The target is a bacterial toxin.

Target sequence: MNIVFDELKNRKLKKERNVTFEMVIEKMAKGEILLDFEHPNKEKYPNQRIMVIELNGYPCCVPYIQTNDEIVLKTIFPDRRFKKLLKKGDKP

Starting nanobody (both chains numbered sequentially): QVQLVESGGGLVQAGGSLRLSCAASGYTSRINSMGWFRQAPGKEREGVAAMLLIFDKALYADSVKGRFTISRDKGKNTVYLQMDSLKPEDTATYYCAAGTSFSRFKNYDHWGQGTQVTVSS

Co-folded model of the target and the binder:
């Protein structure tokens, strides 16, 4: 199984948001995923899921599709709704 | 549904070894991690070792590093835990777990029935 992404999108993400899909893959390989859930808009994004990860100290959403053969990373966007998850061990 | 079947537990003297195995069956296409947890009486369940399947990456709790080795059969959803240099403190019920996320020792959706490991002095 391979992890793939659009190279042009990756370059744009680096230039505009200072994040890359390689950073996402590094977090995945370390098991540092905060949440993983189905995309709430199933009509527009069927079979799409979202990972939430910390990048550059901030929570980011990473929409993706998983088939039997591939994981396709779609984009990376910051999302302030997940800021509480950045606390190690989820403070009580 | 996913079914997890553990085997390999038992009674062993301190310093000995055991090898646990866990086979996953059913709808396994979304399993991205498999691992081992343990729980001793009166204690909280803790993560022991995990395999991130797409990366073939092993992760360990500090208390077992250098003594335990997690491995898998290539192309199968079967993982093994080789436990060497066992200590009485390793006595616990060991559970196989599988998850659909890539989280380290968190967000495991499927659990086995558990297998007892008892290490006597």
């Amino acid at each position: 199984m391979n992890i793939v992404f659009d190279e042009l999108k990756n370059r744009k993400l680096k230039k505009e948001r200072n994040v890359t899909f390689e950073m996402v893959i590094e977090k995945m390989a370390k098991g540092e995923i905060l949440l993983d859930f189905e995309h709430p808009n199933k009509e527009k994004y069927p079979n799409q899921r979202i990972m939430v990860i910390e990048l550059n100290g901030y929570p980011c959403c990473v929409p993706y599709i998983q088939t039997n053969d591939e994981i396709v990373l779609k984009t990376i966007f910051p999302d302030r709704r997940f800021k509480k998850l950045l606390k190690k061990g989820d403070k009580p | 549904q996913v079914q997890l079947v553990e085997s390999g537990g038992g009674l062993v003297q301190a310093g000995g070894s055991l090898r646990l195995s866990c086979a996953a069956s059913g709808y396994t296409s979304r399993i991205n991690s498999m691992g081992w947890f343990r729980q001793a009486p009166g204690k909280e369940r803790e993560g022991v070792a995990a395999m991130l399947l797409i990366f073939d990456k092993a992760l360990y709790a500090d208390s077992v590093k250098g003594r335990f080795t997690i491995s898998r059969d290539k192309g199968k959803n079967t993982v093994y835990l080789q436990m060497d240099s066992l200590k009485p403190e390793d006595t616990a019920t060991y559970y196989c777990a599988a998850g659909t996320s890539f989280s380290r020792f968190k967000n495991y959706d499927h659990w086995g029935q558990g297998t007892q490991v008892t290490v006597s002095s």

All structures and binding effects here are predictions from computer-modelled interfaces, not measurements.

## Step 1: Lys106Arg

With Lys106Arg in CDR3, predicted binding was unchanged. The lysine had no consistent partner, whereas arginine hydrogen-bonded to the target backbone at Ile33 and Gly89 and lay against target Lys91. These added contacts brought no clear benefit, and the starting design remained the baseline.

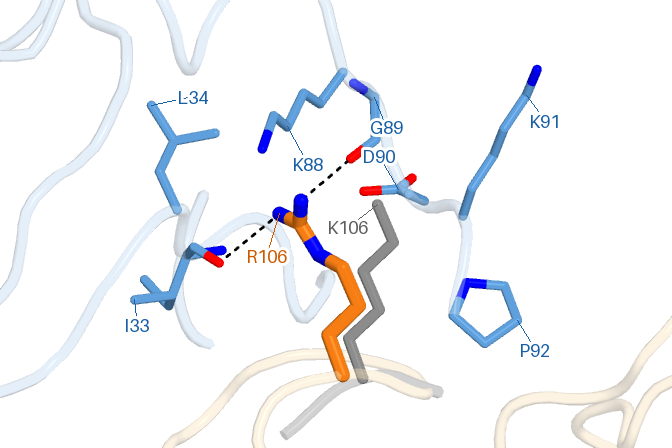
Lys106Arg near target Ile33, Gly89 and Lys91, with the old side chain gray, the new one orange and target residues blue. In every panel, a dashed line is a polar contact in that particular model; some don't hold up in repeat predictions, and the text doesn't count them.

## Step 2: Lys57Arg

Lys57Arg in CDR2 scored level with the baseline. Lysine only grazed target Ala29, and arginine hydrogen-bonded to that residue's backbone. Binder Phe55 meanwhile lost contact with target Ile25, possibly offsetting the gain. The substitution was not kept.

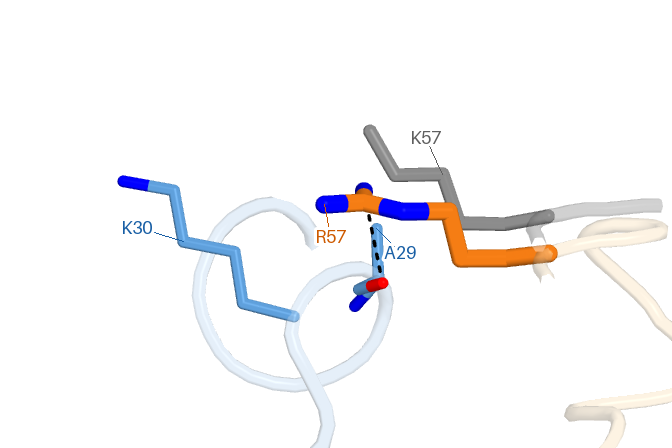
Lys57Arg beside target Ala29 and Lys30.

## Step 3: Phe102Val

Phe102Val in CDR3 was computed to be unfavorable and was discarded. The phenylalanine ring had rested on target Met28, Met51 and Ile71, and the valine variant could not be placed reliably. Valine is also hydrophobic, but was probably too short to span this patch.

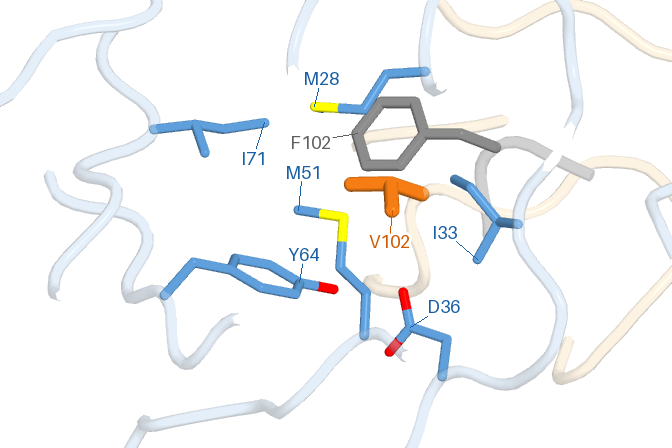
Phe102Val among target Met28, Met51 and Ile71.

## Step 4: Thr100Tyr

Thr100Tyr in CDR3 was predicted to stabilize the complex greatly and became the baseline. Threonine had just brushed target Asp36, while tyrosine packed against target Arg49, plausibly because an aromatic ring suits arginine's flat, charged end.

Elsewhere, binder Arg30 gained a hydrogen bond to the target Gln66 backbone, and binder Leu52 and Phe102 met target Gly31 and Ile33, respectively. Binder Ile54 left target Ile71, Phe55 left target Ile25, and Ser103 lost its bond to the target Ile33 backbone. The benefit may therefore reflect a wider resettling of the interface.

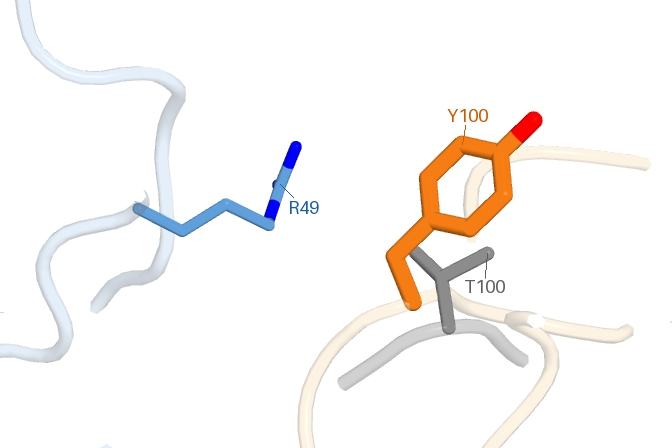
Thr100Tyr next to target Arg49.

## Step 5: Phe105Asn

Predicted binding was sharply reduced by Phe105Asn in CDR3, so Phe105 stayed. Its ring had lain against target Pro92, a common pairing of nonpolar surfaces, and the variant's position was uncertain. Small, polar asparagine likely could not replace that packing or support the loop's shape.

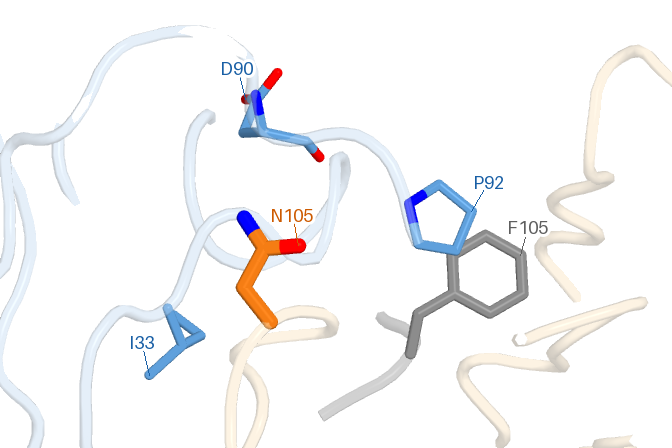
Phe105Asn near target Ile33, Asp90 and Pro92, with the variant laid onto the earlier design's pose.

## Step 6: Ser29Thr + Leu52Phe + Phe102Leu

Ser29Thr + Leu52Phe + Phe102Leu scored far below the baseline and was dropped. In CDR1, Ser29 had only skimmed target Gln66 and Asn68. Leu52 in CDR2 had sat on target Gly31, and Phe102 had covered target Met28, Ile33, Tyr64 and Ile71. No dependable binding geometry emerged. Losing the ring at 102 would fit step 3, but the substitutions' effects could not be separated.

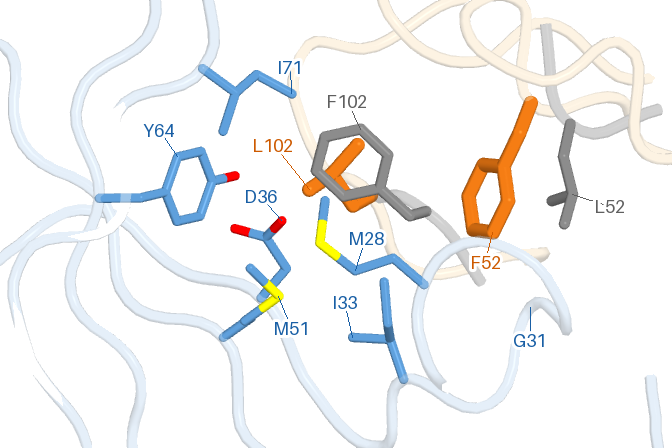
Phe102Leu and Leu52Phe near target Met28, Gly31, Ile33, Tyr64 and Ile71.

## Step 7: Tyr100Trp

Tyr100Trp was computed to be strongly unfavorable, and tyrosine was retained. Tryptophan kept the packing on target Arg49, reached target Gln66 and hydrogen-bonded to target Tyr64, while binder Phe55 regained target Ile25. However, binder Arg30, Leu52 and Phe102 lost their packing on target Gln66, Gly31 and Ile33, respectively. The larger ring may have won local contacts at the expense of the overall fit.

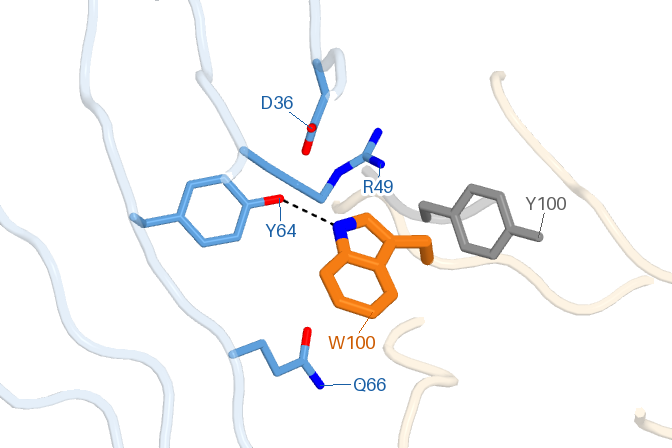
Tyr100Trp among target Arg49, Tyr64 and Gln66.

## Step 8: Arg30Tyr

Arg30Tyr in CDR1 left predicted binding about the same and was not adopted. Arginine had bonded to the target Gln66 backbone and leaned on target Gln66 and Thr67; tyrosine kept only the Thr67 contact. Binder Lys106 gained a bond to the target Leu34 backbone, while binder Arg104 lost its salt bridge to target Glu32. Arginine thus seemed dispensable at 30.

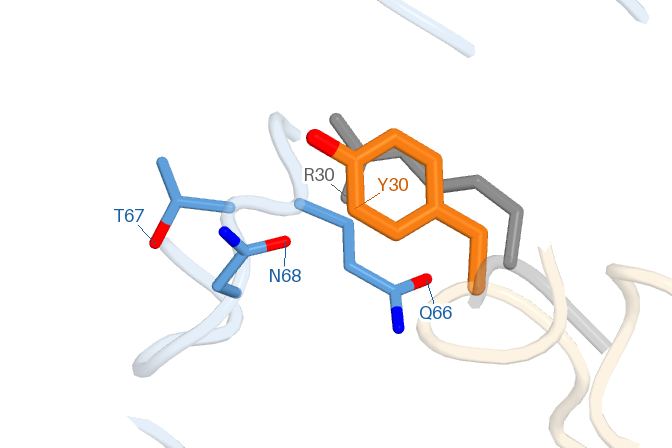
Arg30Tyr beside target Gln66, Thr67 and Asn68.

## Step 9: Phe55Leu

Phe55Leu in CDR2 was predicted to destabilize the complex severely and was rejected. Phenylalanine had covered target Ile3, Met28 and Ala29, and with leucine the model found no convincing arrangement. This nonpolar surface apparently needed the breadth of a ring as well as hydrophobicity.

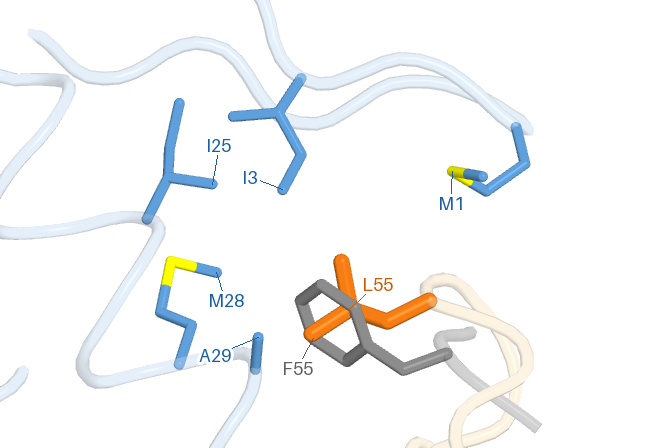
Phe55Leu near target Ile3, Met28 and Ala29.

## Step 10: Leu52Ser + Lys57Asn + Asn107His

Leu52Ser + Lys57Asn + Asn107His greatly reduced predicted binding and was set aside. The nanobody took a different pose. Ser52 lost leucine's packing on target Gly31, and His107 in CDR3 lost asparagine's hydrogen bonds to the target backbone at Ile33 and Leu34; neither found a stable partner. Asn57 lay against target Gly31 and Ile33, bonding to the latter's backbone, where lysine had merely brushed target Ala29. No single substitution could be blamed.

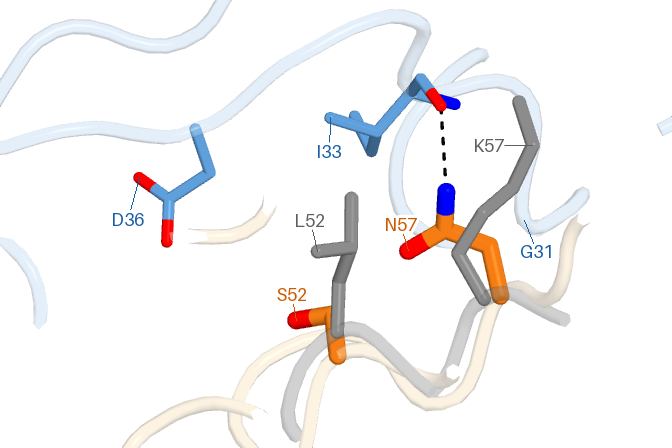
Lys57Asn and Leu52Ser near target Gly31, Ile33 and Asp36, with the old binder laid onto the new pose.

## Step 11: Ser29Asp + Lys57Arg + Lys106Arg

Ser29Asp + Lys57Arg + Lys106Arg scored above the baseline and replaced it. Like their predecessors, Asp29 only grazed target Gln66 and Asn68, and Arg57 target Ala29. Arg106 hydrogen-bonded to the target Gly89 backbone, where lysine had lightly touched target Ile33 and Leu34. Binder framework residue Phe37 met target Pro92, and binder Phe102 left target Ile33. Each arginine had been neutral alone in the starting design, and Asp29 had no separate comparison, so the credit belonged to the combination.

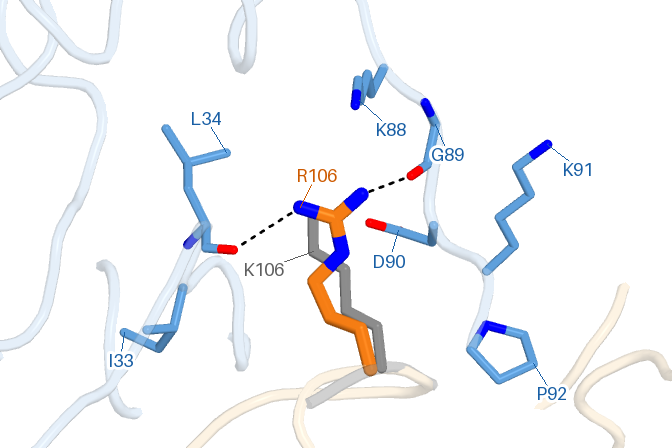
Lys106Arg near target Ile33, Leu34 and Gly89.

## Step 12: Ser103Arg

Ser103Arg in CDR3 was computed to be unfavorable, so the baseline stood. Serine had scarcely reached target Gly31 and Ile33. Arginine lay along target Ile33, Leu34 and Leu35, bonded to the Leu34 backbone and formed a salt bridge with target Asp90. Binder Asp29 and Phe102 also gained contacts, but binder Leu52 came off target Lys30 and Gly31, and binder Phe37 off target Pro92. Accommodating the long side chain may have cost more than it returned.

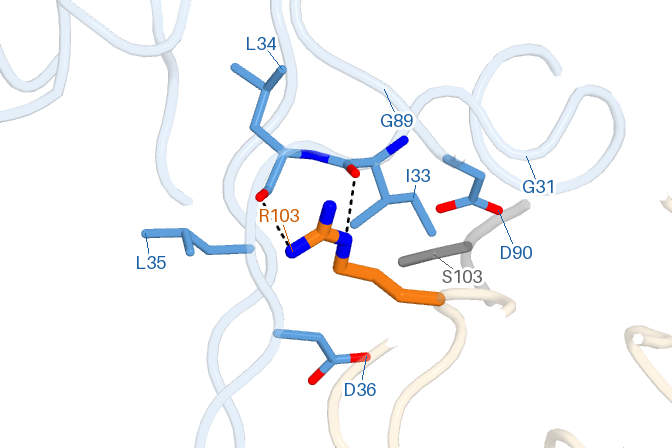
Ser103Arg near target Ile33, Leu34, Leu35 and Asp90.

## Step 13: Asp29Gln + Arg104Gln + Arg106Ile

Predicted binding fell steeply with Asp29Gln + Arg104Gln + Arg106Ile, which was not kept. Arg104 in CDR3 had packed against target Gly31, shared a backbone hydrogen bond with it and made salt bridges to target Glu32 and Asp90. Arg106 had bonded to the target Gly89 backbone, while Asp29 made little contact. The variant could not be positioned with confidence. Removing positive charge near acidic target residues was a plausible cause, though not an isolated one.

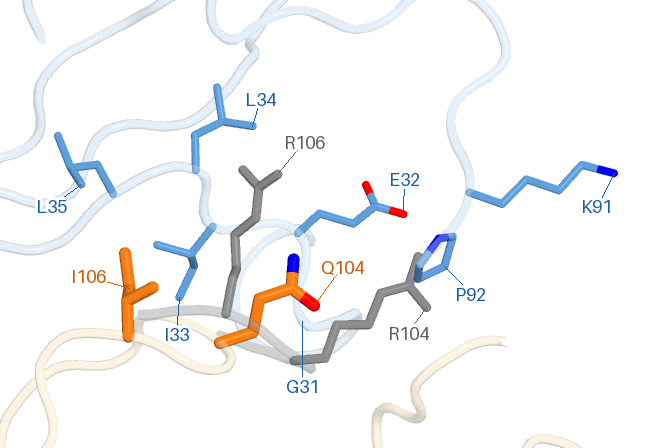
Arg104Gln and Arg106Ile near target Gly31, Glu32 and Ile33.

## Step 14: Arg57Lys + Tyr100Thr + Arg106Lys

Arg57Lys + Tyr100Thr + Arg106Lys scored well below the baseline, by a large margin, and was discarded. Lys106 lost the bond to the target Gly89 backbone, binder Leu52 left target Lys30 and Gly31, and binder Phe37 left target Pro92. Positions 57 and 100 made only glancing contacts before and after, including with target Ala29 and Arg49, respectively. Step 4 suggested that losing tyrosine contributed, although its direct contacts here did not explain the drop.

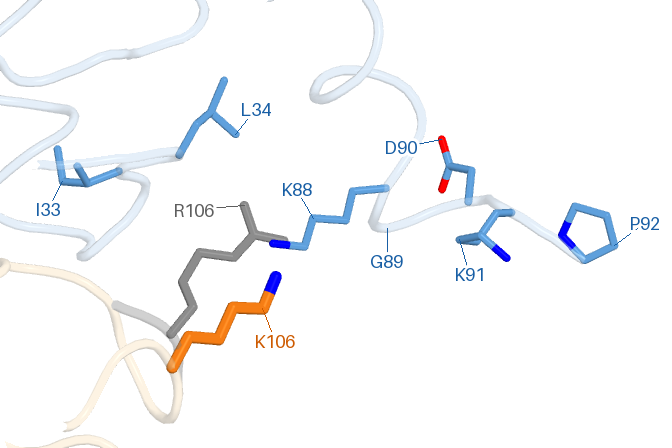
Arg106Lys near target Lys88, Gly89 and Asp90.

## Step 15: Ser103Pro + Arg106Gly + Asn107Pro

Ser103Pro + Arg106Gly + Asn107Pro was predicted to be highly destabilizing and was dropped. It replaced the lightly engaged Ser103 and removed the side chains that bonded to the target backbone, Arg106 at Gly89 and Asn107 at Ile33 and Leu34. The resulting placement was unreliable. Two restrictive prolines and a flexible glycine may together also have reshaped CDR3.

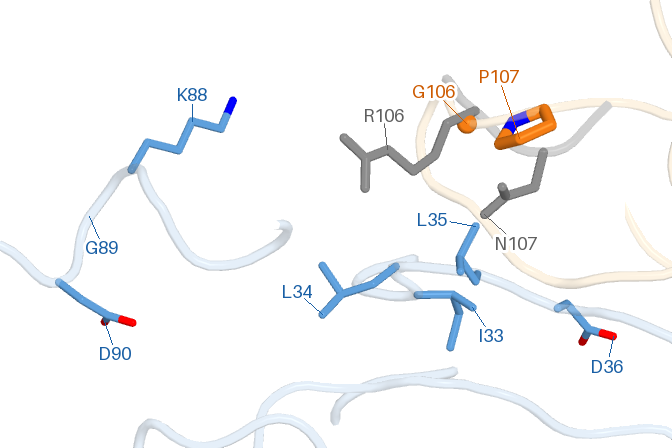
Arg106Gly and Asn107Pro near target Ile33, Leu34 and Gly89.

## Step 16: Ser103Gly

Ser103Gly reduced predicted binding, and serine stayed. Both residues made only faint contact with target Gly31 and Ile33, but binder Leu52 lost its packing on target Lys30. The local contacts explained little. With arginine also unfavorable, serine may have offered a useful balance of small size and backbone restraint.

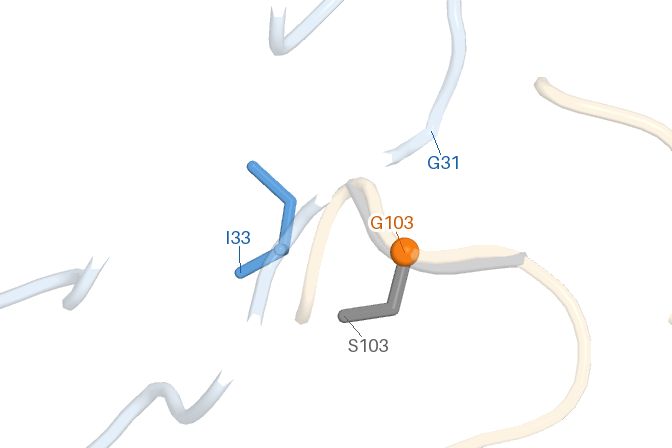
Ser103Gly beside target Gly31 and Ile33.

## Step 17: Ile54Val

Ile54Val in CDR2 improved predicted binding and was carried forward. Isoleucine had packed against target Met1 and Ile3, whereas valine kept Met1 and exchanged Ile3 for target Ile71. The shorter side chain may have fitted this hydrophobic patch more easily. The gain came even though binder Phe37 left target Pro92 and binder Arg106 lost its bond to target Gly89.

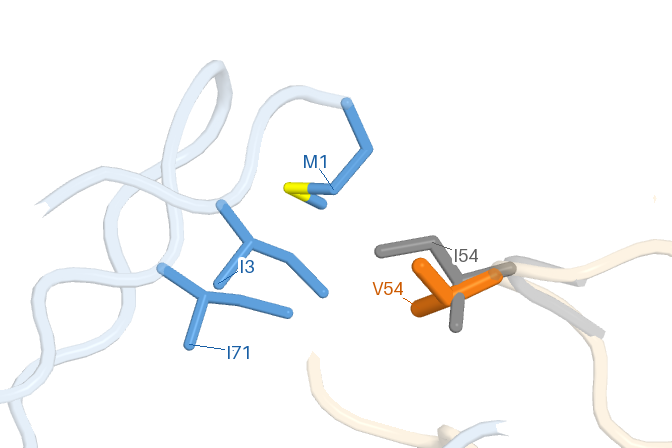
Ile54Val among target Met1, Ile3 and Ile71.

## What the predictions favor

The best design carried Ser29Asp + Ile54Val + Lys57Arg + Thr100Tyr + Lys106Arg. It scored far above the start, with a confidently modelled interface.

Final sequence: QVQLVESGGGLVQAGGSLRLSCAASGYTDRINSMGWFRQAPGKEREGVAAMLLVFDRALYADSVKGRFTISRDKGKNTVYLQMDSLKPEDTATYYCAAGYSFSRFRNYDHWGQGTQVTVSS

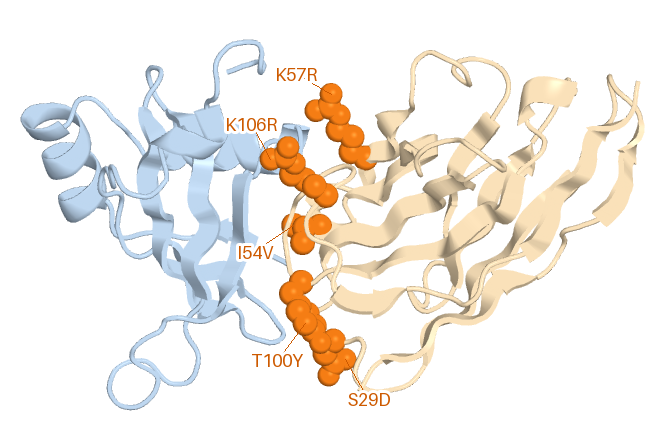
The final complex, with the target pale blue, the binder pale orange and side chains differing from the start as orange spheres.

The predictions favored aromatic rings on the target's hydrophobic surface: binder Phe55 on target Ile3, Met28 and Ala29, and binder Phe102 on target Met28, Tyr64 and Ile71. Smaller nonpolar residues suited the neighboring sites, with binder Val54 on target Met1 and Ile71, and binder Leu52 on target Lys30 and Gly31. Tyrosine was preferred at binder position 100, phenylalanine at 105 and serine at 103, although none was a main contact in the final model.

The final polar contacts largely involved the target backbone, which binder Arg57 bonded at Ala29, Arg104 at Gly31, and Asn107 at Ile33 and Leu34. Binder Arg104 also paired its charge with target Glu32, despite lying near target Lys91. Binder Arg30 and Asn32 hydrogen-bonded to target Gln66, though position 30 tolerated tyrosine.

The predictions argued against replacing the rings at binder positions 55, 102 and 105 with smaller side chains, against tryptophan at 100, and against arginine or glycine at 103. Extra contacts at one residue did not help when packing elsewhere was lost.